Mutating an antibody Fv against a CIAO1-like protein

The target is the putative cytosolic iron-sulfur protein assembly protein CIAO1-like protein from Smittium culicis.

Target sequence, whose residues carry no prefix: MCKLTEIQVLTGHEGQVWKVRWNPAGDRLLSCSGDKSIRLWAPLNPSILKQIHSPPSRKDSGWTCLFNLDNAHKRAVRHVCFEPTSGQVFASASFDGTCAIWDQNYSKGS

Starting Fv, with heavy (H:) and light (L:) chains each numbered sequentially: VH: QVQLQESGPGLVAPSQSLSITCTVSGFSLTSYNVNWVRQPPGKGLEWLGMILYDGYAGYNSALKSRLSISKDNSKSQVFLKMNSLHTDDTARYYCARSEELSMDYWGQGTTLTVSS VL: DIVLTQSPASLSASVGETVTITCRASGNINKYLAWYQQKQGKSPQLLVYYASRLADGVPSRFSGSGSGTQYSLKINSLQPDDFGSYYCQHEKSLPLTFGGGTKLEIK

Modelled complex:
């Protein structure tokens, strides 16, 4: 059996988390939930990505919620995915019968 | 030696736009995040936003429609832009470095007065 | 957004006394909390991060503690140079927010 170590628990959703998805670069994580929200998670400095096999020295630090779209849909959000090339755009799907497309902005803000 | 220095216009009329530049030295903008924080006279600190090492910008929820943060890594400069100024925007504006989310080095701040 | 409530809003104490300032969060911030000192007319300075870790150069008479929603900054053996304002700031998620501040006056 290979060795598994829990690195971090990402808390904040107030309902079932239905899906998680990595962006193409692996430096962003999307989550969607029955709480009607979408959250984006990311490491806050480049050393977190480079030191994945290093002993942990900053416990409970690493990945942080960069935004919470807490009214992204009128009902549970069941799926999210990034655009597969750049990861600049992502889509969501909900029990409200709609899909939404969301744009992420770098350098200039949203 | 880590340093941050803000520069801005000082006095601006209501409804105009603010641009403040934070010039940094002693560290790379590709390794650290930079925050913008303001302080109205006699009042507390208010976080405005930040730009991450990789270019992602996040903003104060109440102000995000008026704010834009960008940077030029090669010039070691971070830019704060704020539109539609009110007299309530009168404050001292700071930029501050963070490795993650705690701000370990601060500039001296620059005062903005919004007045007719 | 996470709201931070500091108490007291102001405090007077004598040199040599020990004081405690508190910060209450509107939700669990998992020790993701920083403390800052701001002397009159100066920029804020980081004292504590991750609830209890002292920033470089901060005297050991400062200490932070807490978990969940309740956090404290303790200053042992107050010095004349410790007067000023103190702010907590959470590090849990964006957006970041500050507490309202505590003004410490030395008698």
């Amino acid at each position: 059996m290979c060795k598994l170590t829990e690195i971090q628990v990402l808390t904040g959703h107030e309902g079932q988390v239905w899906k998680v998805r990595w962006n193409p670069a692996g430096d962003r994580l999307l989550s969607c939930s029955g709480d009607k929200s979408i959250r984006l998670w990311a490491p806050l400095n480049p050393s977190i990505l480079k030191q994945i096999h290093s002993p942990p020295s900053r416990k409970d630090s690493g990945w942080t919620c960069l935004f919470n779209l807490d009214n992204a849909h009128k009902r549970a959000v069941r799926h999210v995915c990034f655009e597969p090339t750049s990861g600049q755009v992502f889509a969501s799907a909900s029990f409200d019968g709609t899909c939404a497309i969301w744009d992420q902005n770098y350098s200039k803000g949203s | 030696q880590v340093q941050l220095q803000e520069s801005g216009p000082g006095l601006v009329a209501p409804s105009q736009s603010l641009s403040i530049t934070c010039t940094v030295s002693g560290f790379s903008l590709t390794s650290y995040n930079v925050n913008w924080v303001r302080q109205p006279p006699g009042k507390g600190l208010e976080w405005l936003g930040m730009i991450l090492y990789d270019g992602y910008a996040g903003y104060n929820s109440a102000l995000k429609s008026r704010l834009s943060i960008s940077k030029d890594n090669s010039k070691s400069q971070v830019f704060l832009k704020m539109n539609s100024l009110h007299t309530d925007d009168t404050a001292r504006y700071y930029c501050a470095r963070s490795e993650e989310l705690s701000m370990d080095y601060w500039g001296q701040g620059t005062t903005l007065t919004v007045s007719s | 957004d996470i709201v931070l409530t500091q108490s007291p809003a102001s405090l007077s104490a004598s040199v040599g006394e020990t004081v405690t300032i508190t910060c209450r969060a509107s939700g669990n911030i998992n020790k993701y909390l920083a403390w800052y000192q701001q002397k009159q007319g100066k920029s804020p300075q980081l004292l504590v991060y991750y609830a209890s870790r002292l920033a470089d150069g901060v005297p050991s008479r400062f200490s932070g503690s807490g978990s969940g929603t309740q956090y404290s900054l303790k200053i042992n053996s107050l010095q004349p140079d410790d007067f000023g304002s103190y702010y907590c700031q959470h590090e849990k998620s964006l957006p970041l927010t500050f507490g309202g501040g505590t003004k410490l006056e030395i008698k």

Nothing here has been measured in a lab, and all structures and effects on binding are a model's predictions.

1. The first mutant has leucine in place of H:Tyr53 and glutamine in place of H:Ala57. It ranks far worse than the starting design, which remains the template. In CDR-H2, H:Tyr53 lies against the target loop of Leu44, Asn45 and Pro46, while H:Ala57 only grazes Asn105 and Gly109. The mutant cannot be placed reliably on the target. Losing the aromatic ring is a plausible cause, though the larger glutamine may also contribute.

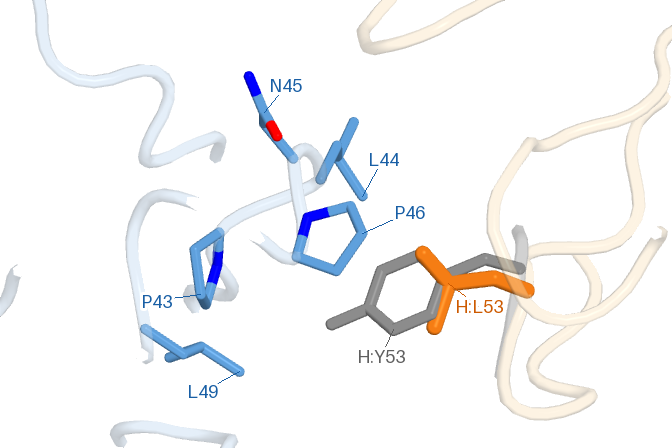
Leucine in place of H:Tyr53 near Leu44, Asn45 and Pro46, with the old side chain gray, the new one orange and target residues blue. These views use one predicted model apiece and draw its polar contacts as dashes; the description keeps to bonds found in a majority of the models.

2. With valine in place of H:Tyr56 and lysine in place of L:Tyr32, the design ranks worse. H:Tyr56 rests on Leu66 and Tyr106, but the shorter valine reaches only Leu66. The lysine in CDR-L1 is as peripheral as the tyrosine it replaces. Elsewhere, H:Leu52 and L:Leu94 leave Leu66, and L:Leu94 loses its backbone hydrogen bond with Cys65, suggesting a looser fit along this target strand.

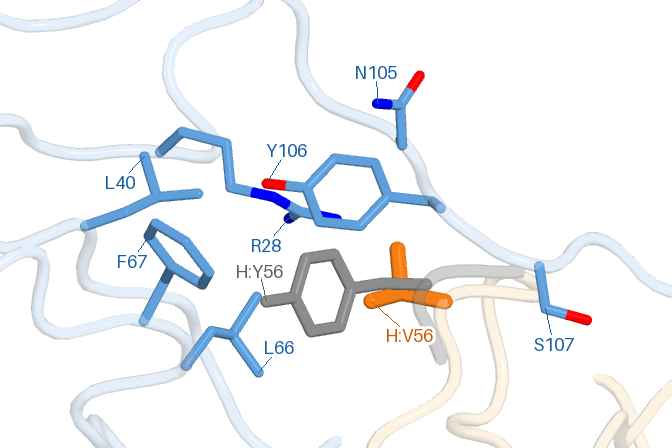
Valine in place of H:Tyr56, with the target's Leu66 and Tyr106.

3. Next come glycine in place of H:Tyr53 and valine in place of L:Tyr32, and the pair ranks far worse. No dependable bound arrangement emerges. Since L:Tyr32 merely brushes Gln8 and Ser61, suspicion falls on the glycine, which has no side chain to cover Leu44 through Pro46 and makes the backbone more flexible.

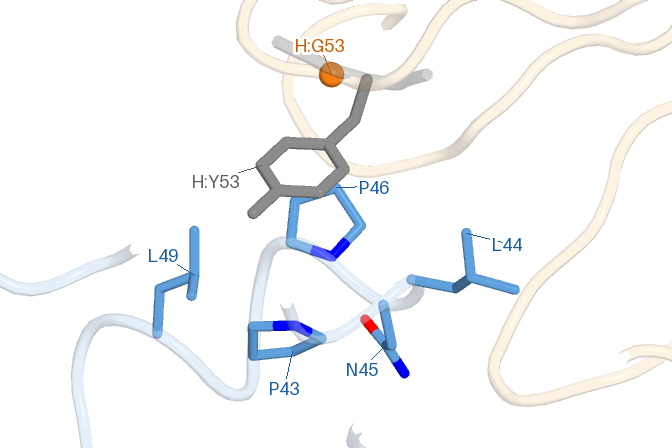
Glycine in place of H:Tyr53, beside target residues Pro43 through Pro46.

4. Asparagine in place of H:Glu100 is paired with glutamate in place of L:Asn30. This mutant ranks better and becomes the template. In CDR-H3, the asparagine keeps the packing on Leu44 and the hydrogen bond to Asn45, although the salt bridge with Arg58 goes. In CDR-L1, the longer glutamate turns a glancing contact with Thr11 into a hydrogen bond. H:Tyr53 also gains a hydrogen bond to the Pro43 backbone. These additions may outweigh the lost charge pair, but neither mutation can be credited alone.

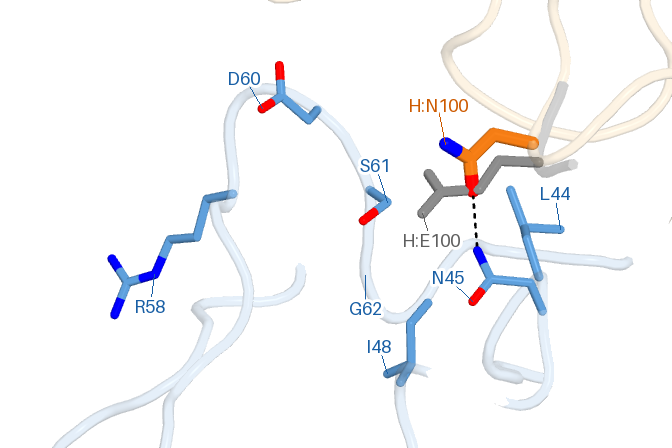
Asparagine in place of H:Glu100, with the target's Leu44, Asn45 and Arg58.

5. A mutant with lysine in place of H:Tyr56 and histidine in place of H:Tyr59 ranks far worse than the new template. Its position on the target is uncertain. Of these CDR-H2 residues, only H:Tyr56 has a lasting contact in the template, against Leu66. A flexible, charged lysine is probably a poor substitute for a ring on that nonpolar surface.

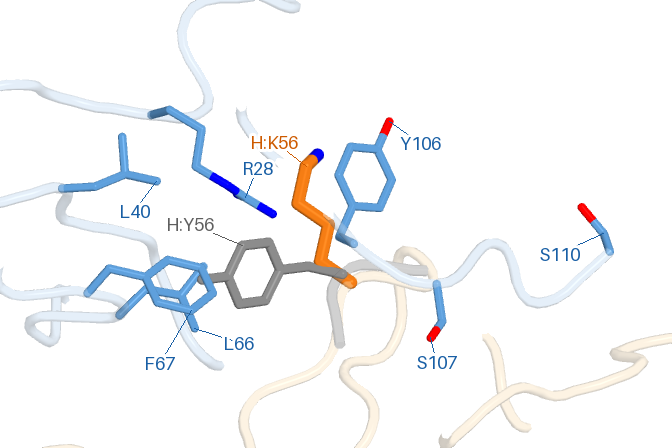
Lysine in place of H:Tyr56, near the target's Arg28, Leu66 and Tyr106.

6. Here phenylalanine in place of H:Leu52 accompanies valine in place of H:Asn100. The result ranks far worse, with no trustworthy complex to inspect. In the template, H:Leu52 sits against Leu66, where a bulkier ring might not fit. Valine could in principle still touch Leu44, but its side chain cannot hydrogen bond to Asn45. Either change could be responsible.

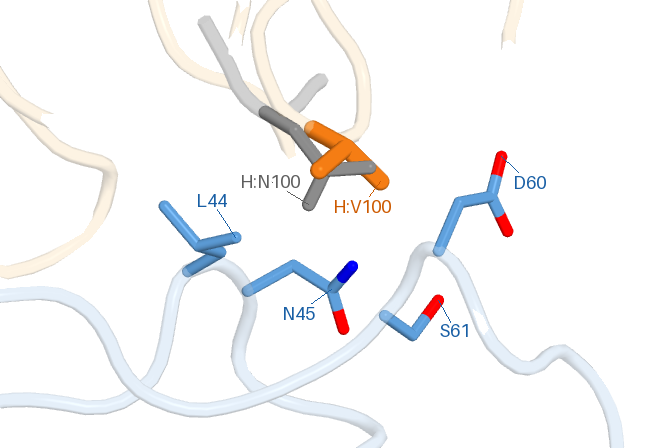
Valine in place of H:Asn100, with the target's Leu44 and Asn45.

7. CDR-H3 receives tyrosine in place of both H:Asn100 and H:Leu101, and the design ranks far worse. Both rings keep contact with Leu44. H:Tyr100 also lies against Asn45, Ile48 and Arg58 but drops the hydrogen bond to Asn45, while H:Tyr101 adds one to Thr64. Other hydrogen bonds appear too, yet H:Leu52 and L:Leu94 come off Leu66 and the backbone bond with Cys65 breaks. The extra bulk seems to buy local contacts at the expense of the fit along the strand.

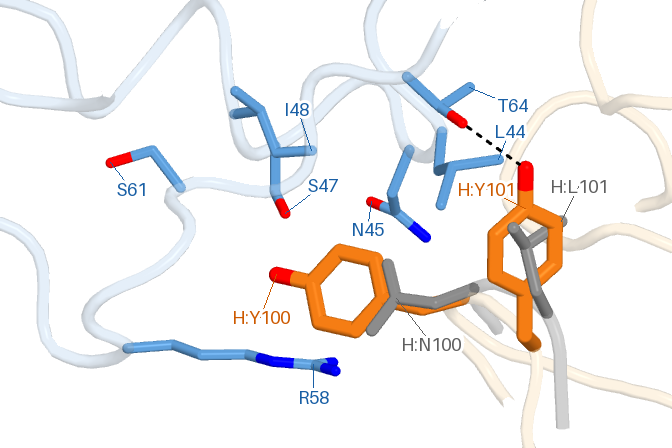
Tyrosines in place of H:Asn100 and H:Leu101, among the target's Leu44, Asn45, Ile48, Arg58 and Thr64.

8. Aspartate in place of H:Leu101, together with phenylalanine in place of L:Tyr50, ranks far worse. The leucine makes a hydrophobic contact with Leu44, whereas the short, charged aspartate finds no stable partner. In CDR-L2, phenylalanine leans on Lys59 just as tyrosine does, so the aspartate is the likelier cause. Nearby, H:Leu52 picks up Leu44, and H:Glu99 takes over from H:Tyr53 against Asn45.

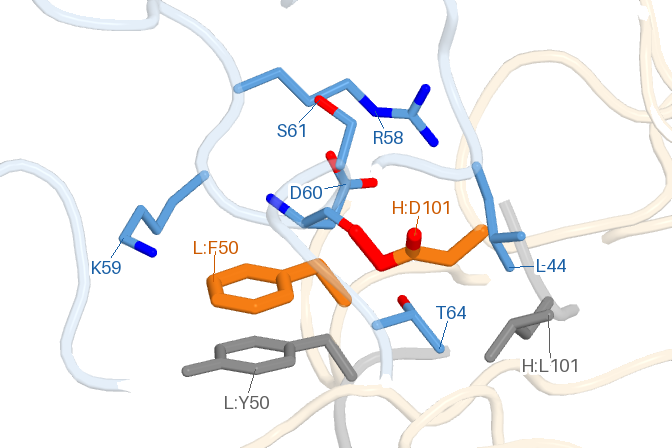
Aspartate in place of H:Leu101 and phenylalanine in place of L:Tyr50, with the target's Leu44 and Lys59.

9. In CDR-L3, the mutations are tryptophan in place of L:Lys92 and threonine in place of L:Ser93. The mutant ranks worse. The lysine hydrogen bonds to Thr11, while the large, rigid tryptophan only skims Thr11 and Thr64. Threonine trades the serine's packing on Cys65 for a hydrogen bond to its backbone, which apparently does not compensate.

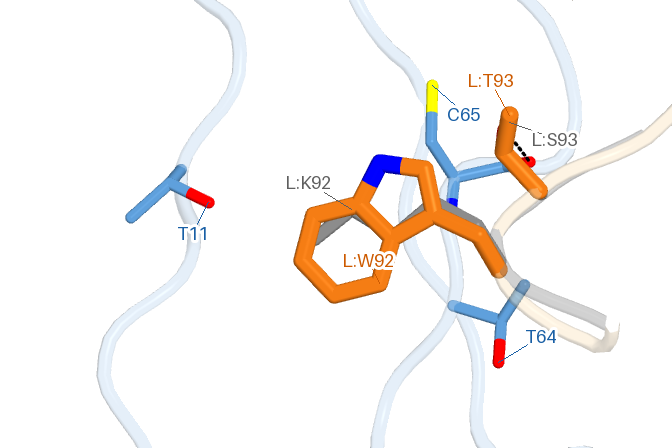
Tryptophan in place of L:Lys92 and threonine in place of L:Ser93, with the target's Thr11, Thr64 and Cys65.

10. This mutant carries histidine in place of H:Ala57 and methionine in place of L:Leu94, and it ranks worse. Histidine reaches Asn105 and Tyr106 from a previously idle position, and methionine preserves both the backbone bond with Cys65 and the contact with Leu66. H:Leu52 gains Leu44, while the hydrogen bond to Asn45 passes from H:Asn100 to H:Glu99. These contacts do not readily explain the decline.

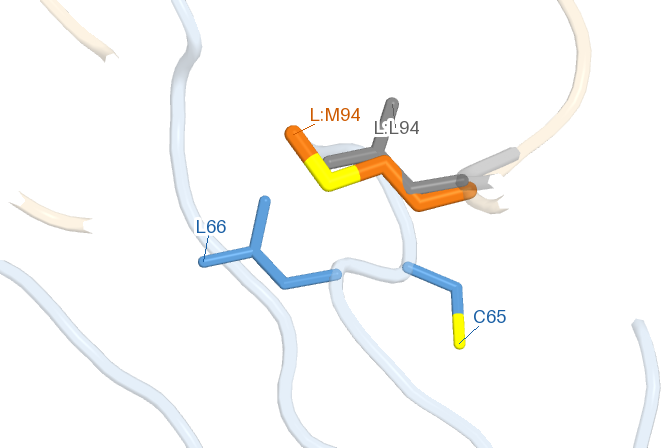
Methionine in place of L:Leu94, beside the target's Cys65 and Leu66.

11. Putting lysine in place of H:Leu52 and glutamate in place of H:Tyr53 gives a design that ranks far worse. The model finds no convincing way to seat it. The original pair covers Leu66 and the loop from Pro43 to Pro46, a largely nonpolar surface. Burying charges there would be expected to cost them their surrounding water for little return.

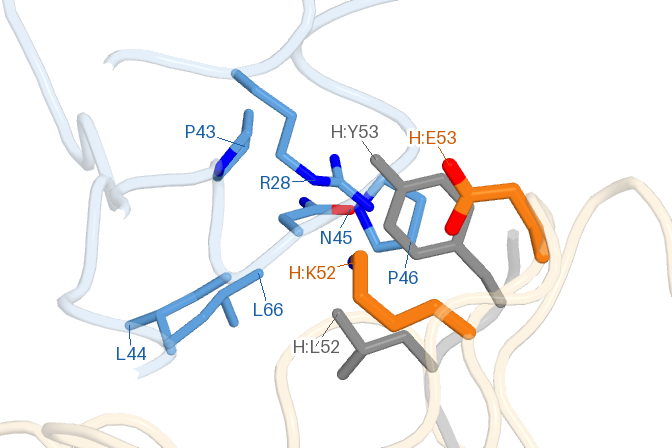
Lysine in place of H:Leu52 and glutamate in place of H:Tyr53, near the target's Leu44, Pro46 and Leu66.

12. With threonine in place of H:Ser31 and phenylalanine in place of H:Tyr59, the mutant ranks about the same, and the template is kept. Threonine's extra methyl group may explain why a faint CDR-H1 contact with Pro46 becomes real packing. Neither ring at H:59 engages the target consistently. Both conservative changes appear to be tolerated.

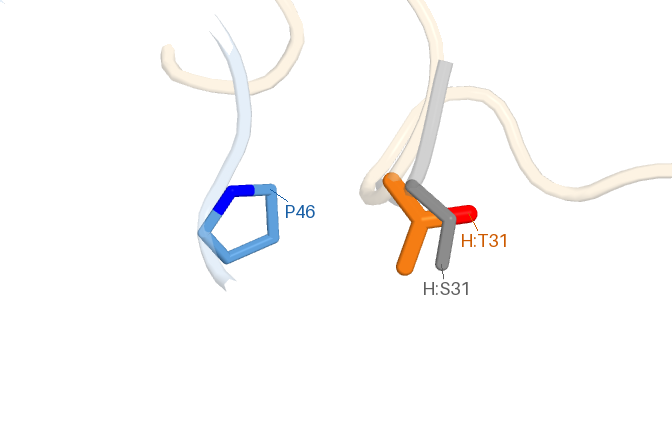
Threonine in place of H:Ser31, next to the target's Pro46.

13. Arginine in place of H:Asn100 and isoleucine in place of L:Tyr32 together rank worse. The long arginine hovers near Leu44, Asn45, Arg58 and Ser61 without the asparagine's packing or hydrogen bond, perhaps partly because Arg58 shares its charge. Isoleucine gives up the tyrosine's slight touch on Lys59 and Asp60. A new contact between H:Leu52 and Leu44 seems insufficient to offset this.

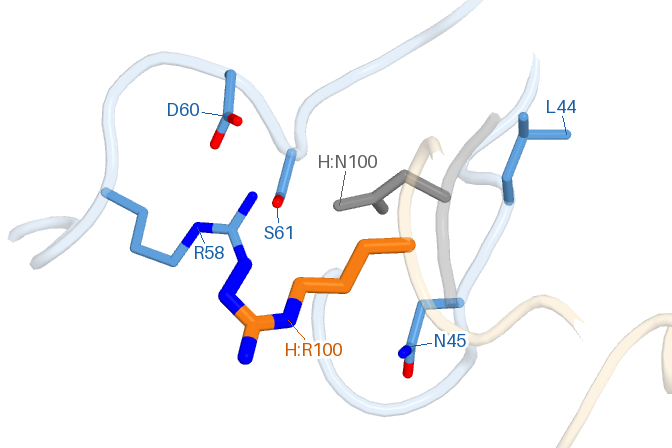
Arginine in place of H:Asn100, with the target's Leu44, Asn45, Arg58 and Ser61.

14. The light chain takes alanine in place of L:Tyr50 and glutamine in place of L:Lys92. This combination ranks worse. Alanine appears too small to reach Lys59, where the tyrosine rests. Glutamine, although polar, does not reproduce the hydrogen bond to Thr11 and only grazes Thr64. Each mutation removes a contact, so both may matter.

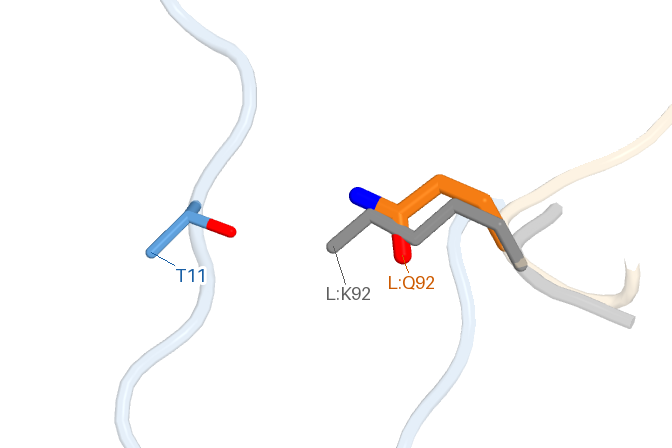
Glutamine in place of L:Lys92, near the target's Thr11.

15. Glutamate in place of H:Ser31 comes with serine in place of L:Arg53. The mutant ranks better, and both mutations enter the template. The glutamate stays at the margin near Pro46. In CDR-L2, serine gives up the arginine's salt bridge with Asp60 and just brushes Lys59. Meanwhile, H:Asn100 gains packing and a hydrogen bond with Asp60, and H:Glu99 forms a salt bridge with Arg58. Removing the arginine may let this target loop settle against CDR-H3, though the two mutations are not tested separately.

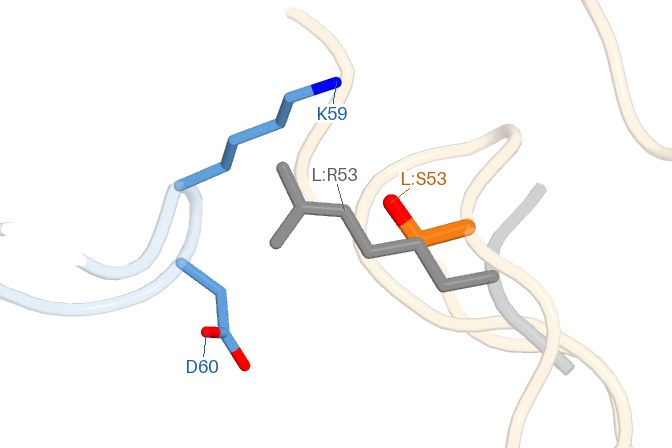
Serine in place of L:Arg53, with the target's Lys59 and Asp60.

16. On this template, histidine in place of H:Tyr53 plus tyrosine in place of L:Lys92 ranks far worse. The smaller histidine ring retains only Pro46, losing Leu44, Asn45 and the hydrogen bond to Pro43. L:Tyr92 keeps the hydrogen bonds to Thr11, but its backbone no longer bonds to Thr64. H:Asn100 also loses its bond to Asn45 and its packing on Leu44 and Asp60, so the disturbance appears to spread.

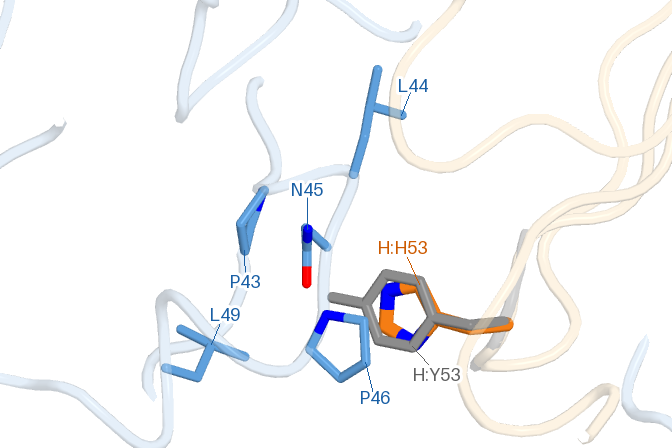
Histidine in place of H:Tyr53, beside target residues Pro43 through Pro46.

17. With arginine in place of H:Tyr53 and phenylalanine in place of L:Tyr32, the design ranks far worse. Arginine still meets Asn45 and Pro46 and hydrogen bonds to the Leu44 backbone, but it loses the Pro43 bond and the packing on Leu44. Phenylalanine sheds the faint contacts of L:Tyr32. Although H:Leu52 gains Leu44, H:Asn33 and H:Asn100 lose their hold on it, and the salt bridge from H:Glu99 to Arg58 breaks. Arginine's reach seems unable to replace the shape of the ring.

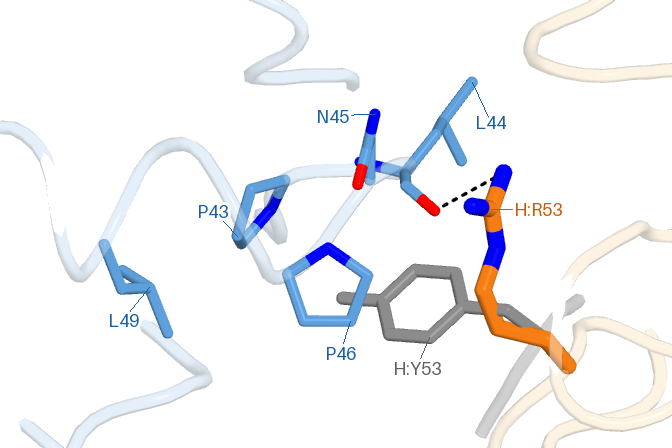
Arginine in place of H:Tyr53, with the target's Pro43, Leu44, Asn45 and Pro46.

The best design overall is mutant 15, which ranks far better than the start and has an interface predicted with moderate confidence. It carries glutamate in place of H:Ser31, asparagine in place of H:Glu100, glutamate in place of L:Asn30 and serine in place of L:Arg53.

Its sequence is: VH: QVQLQESGPGLVAPSQSLSITCTVSGFSLTEYNVNWVRQPPGKGLEWLGMILYDGYAGYNSALKSRLSISKDNSKSQVFLKMNSLHTDDTARYYCARSENLSMDYWGQGTTLTVSS VL: DIVLTQSPASLSASVGETVTITCRASGNIEKYLAWYQQKQGKSPQLLVYYASSLADGVPSRFSGSGSGTQYSLKINSLQPDDFGSYYCQHEKSLPLTFGGGTKLEIK

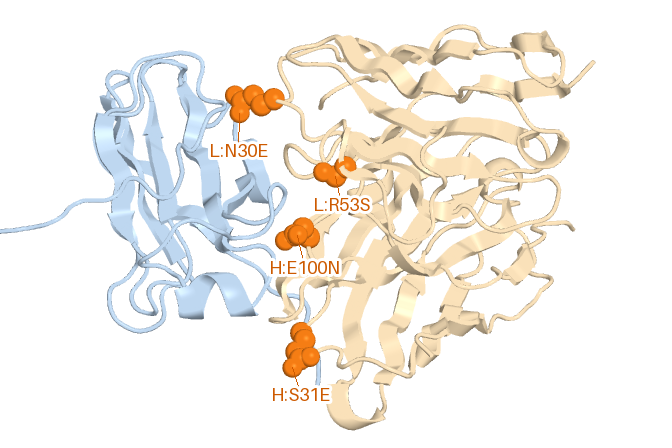
The whole final complex, with the target pale blue, the binder pale orange and side chains that differ from the start as orange spheres.

So what does this target want? The predictions favor a binder that covers two mostly nonpolar patches at once. On the loop from Pro43 to Pro46, that means tyrosine at H:53 for its ring and hydrogen bonding, leucine at H:101, and H:Asn33 bonded to the Leu44 backbone. Every mutant replacing H:Tyr53 ranks far worse, though each carries a second mutation. Around Leu66, the favored residues are leucine at H:52, tyrosine at H:56 and leucine at L:94, whose backbone pairs with Cys65.

Beside these patches, the predictions favor well-placed polar groups: a compact asparagine at H:100 linking Asn45 and Asp60, and glutamate at L:30 with lysine at L:92 to hydrogen bond with Thr11. The ring of L:Tyr50 covers Lys59 and Asp60, with a small serine nearby at L:53. The acidic H:Asp54 and H:Glu99 pair with Arg28 and Arg58 respectively, though no mutant tests them.

The changes to avoid, by these predictions, are charges on the nonpolar patches, smaller side chains in place of the contacting tyrosines, and added bulk at H:100 and H:101. An individual salt bridge can be expendable, and extra contacts do not ensure a better rank, particularly when they come at the cost of the fit at Cys65 and Leu66.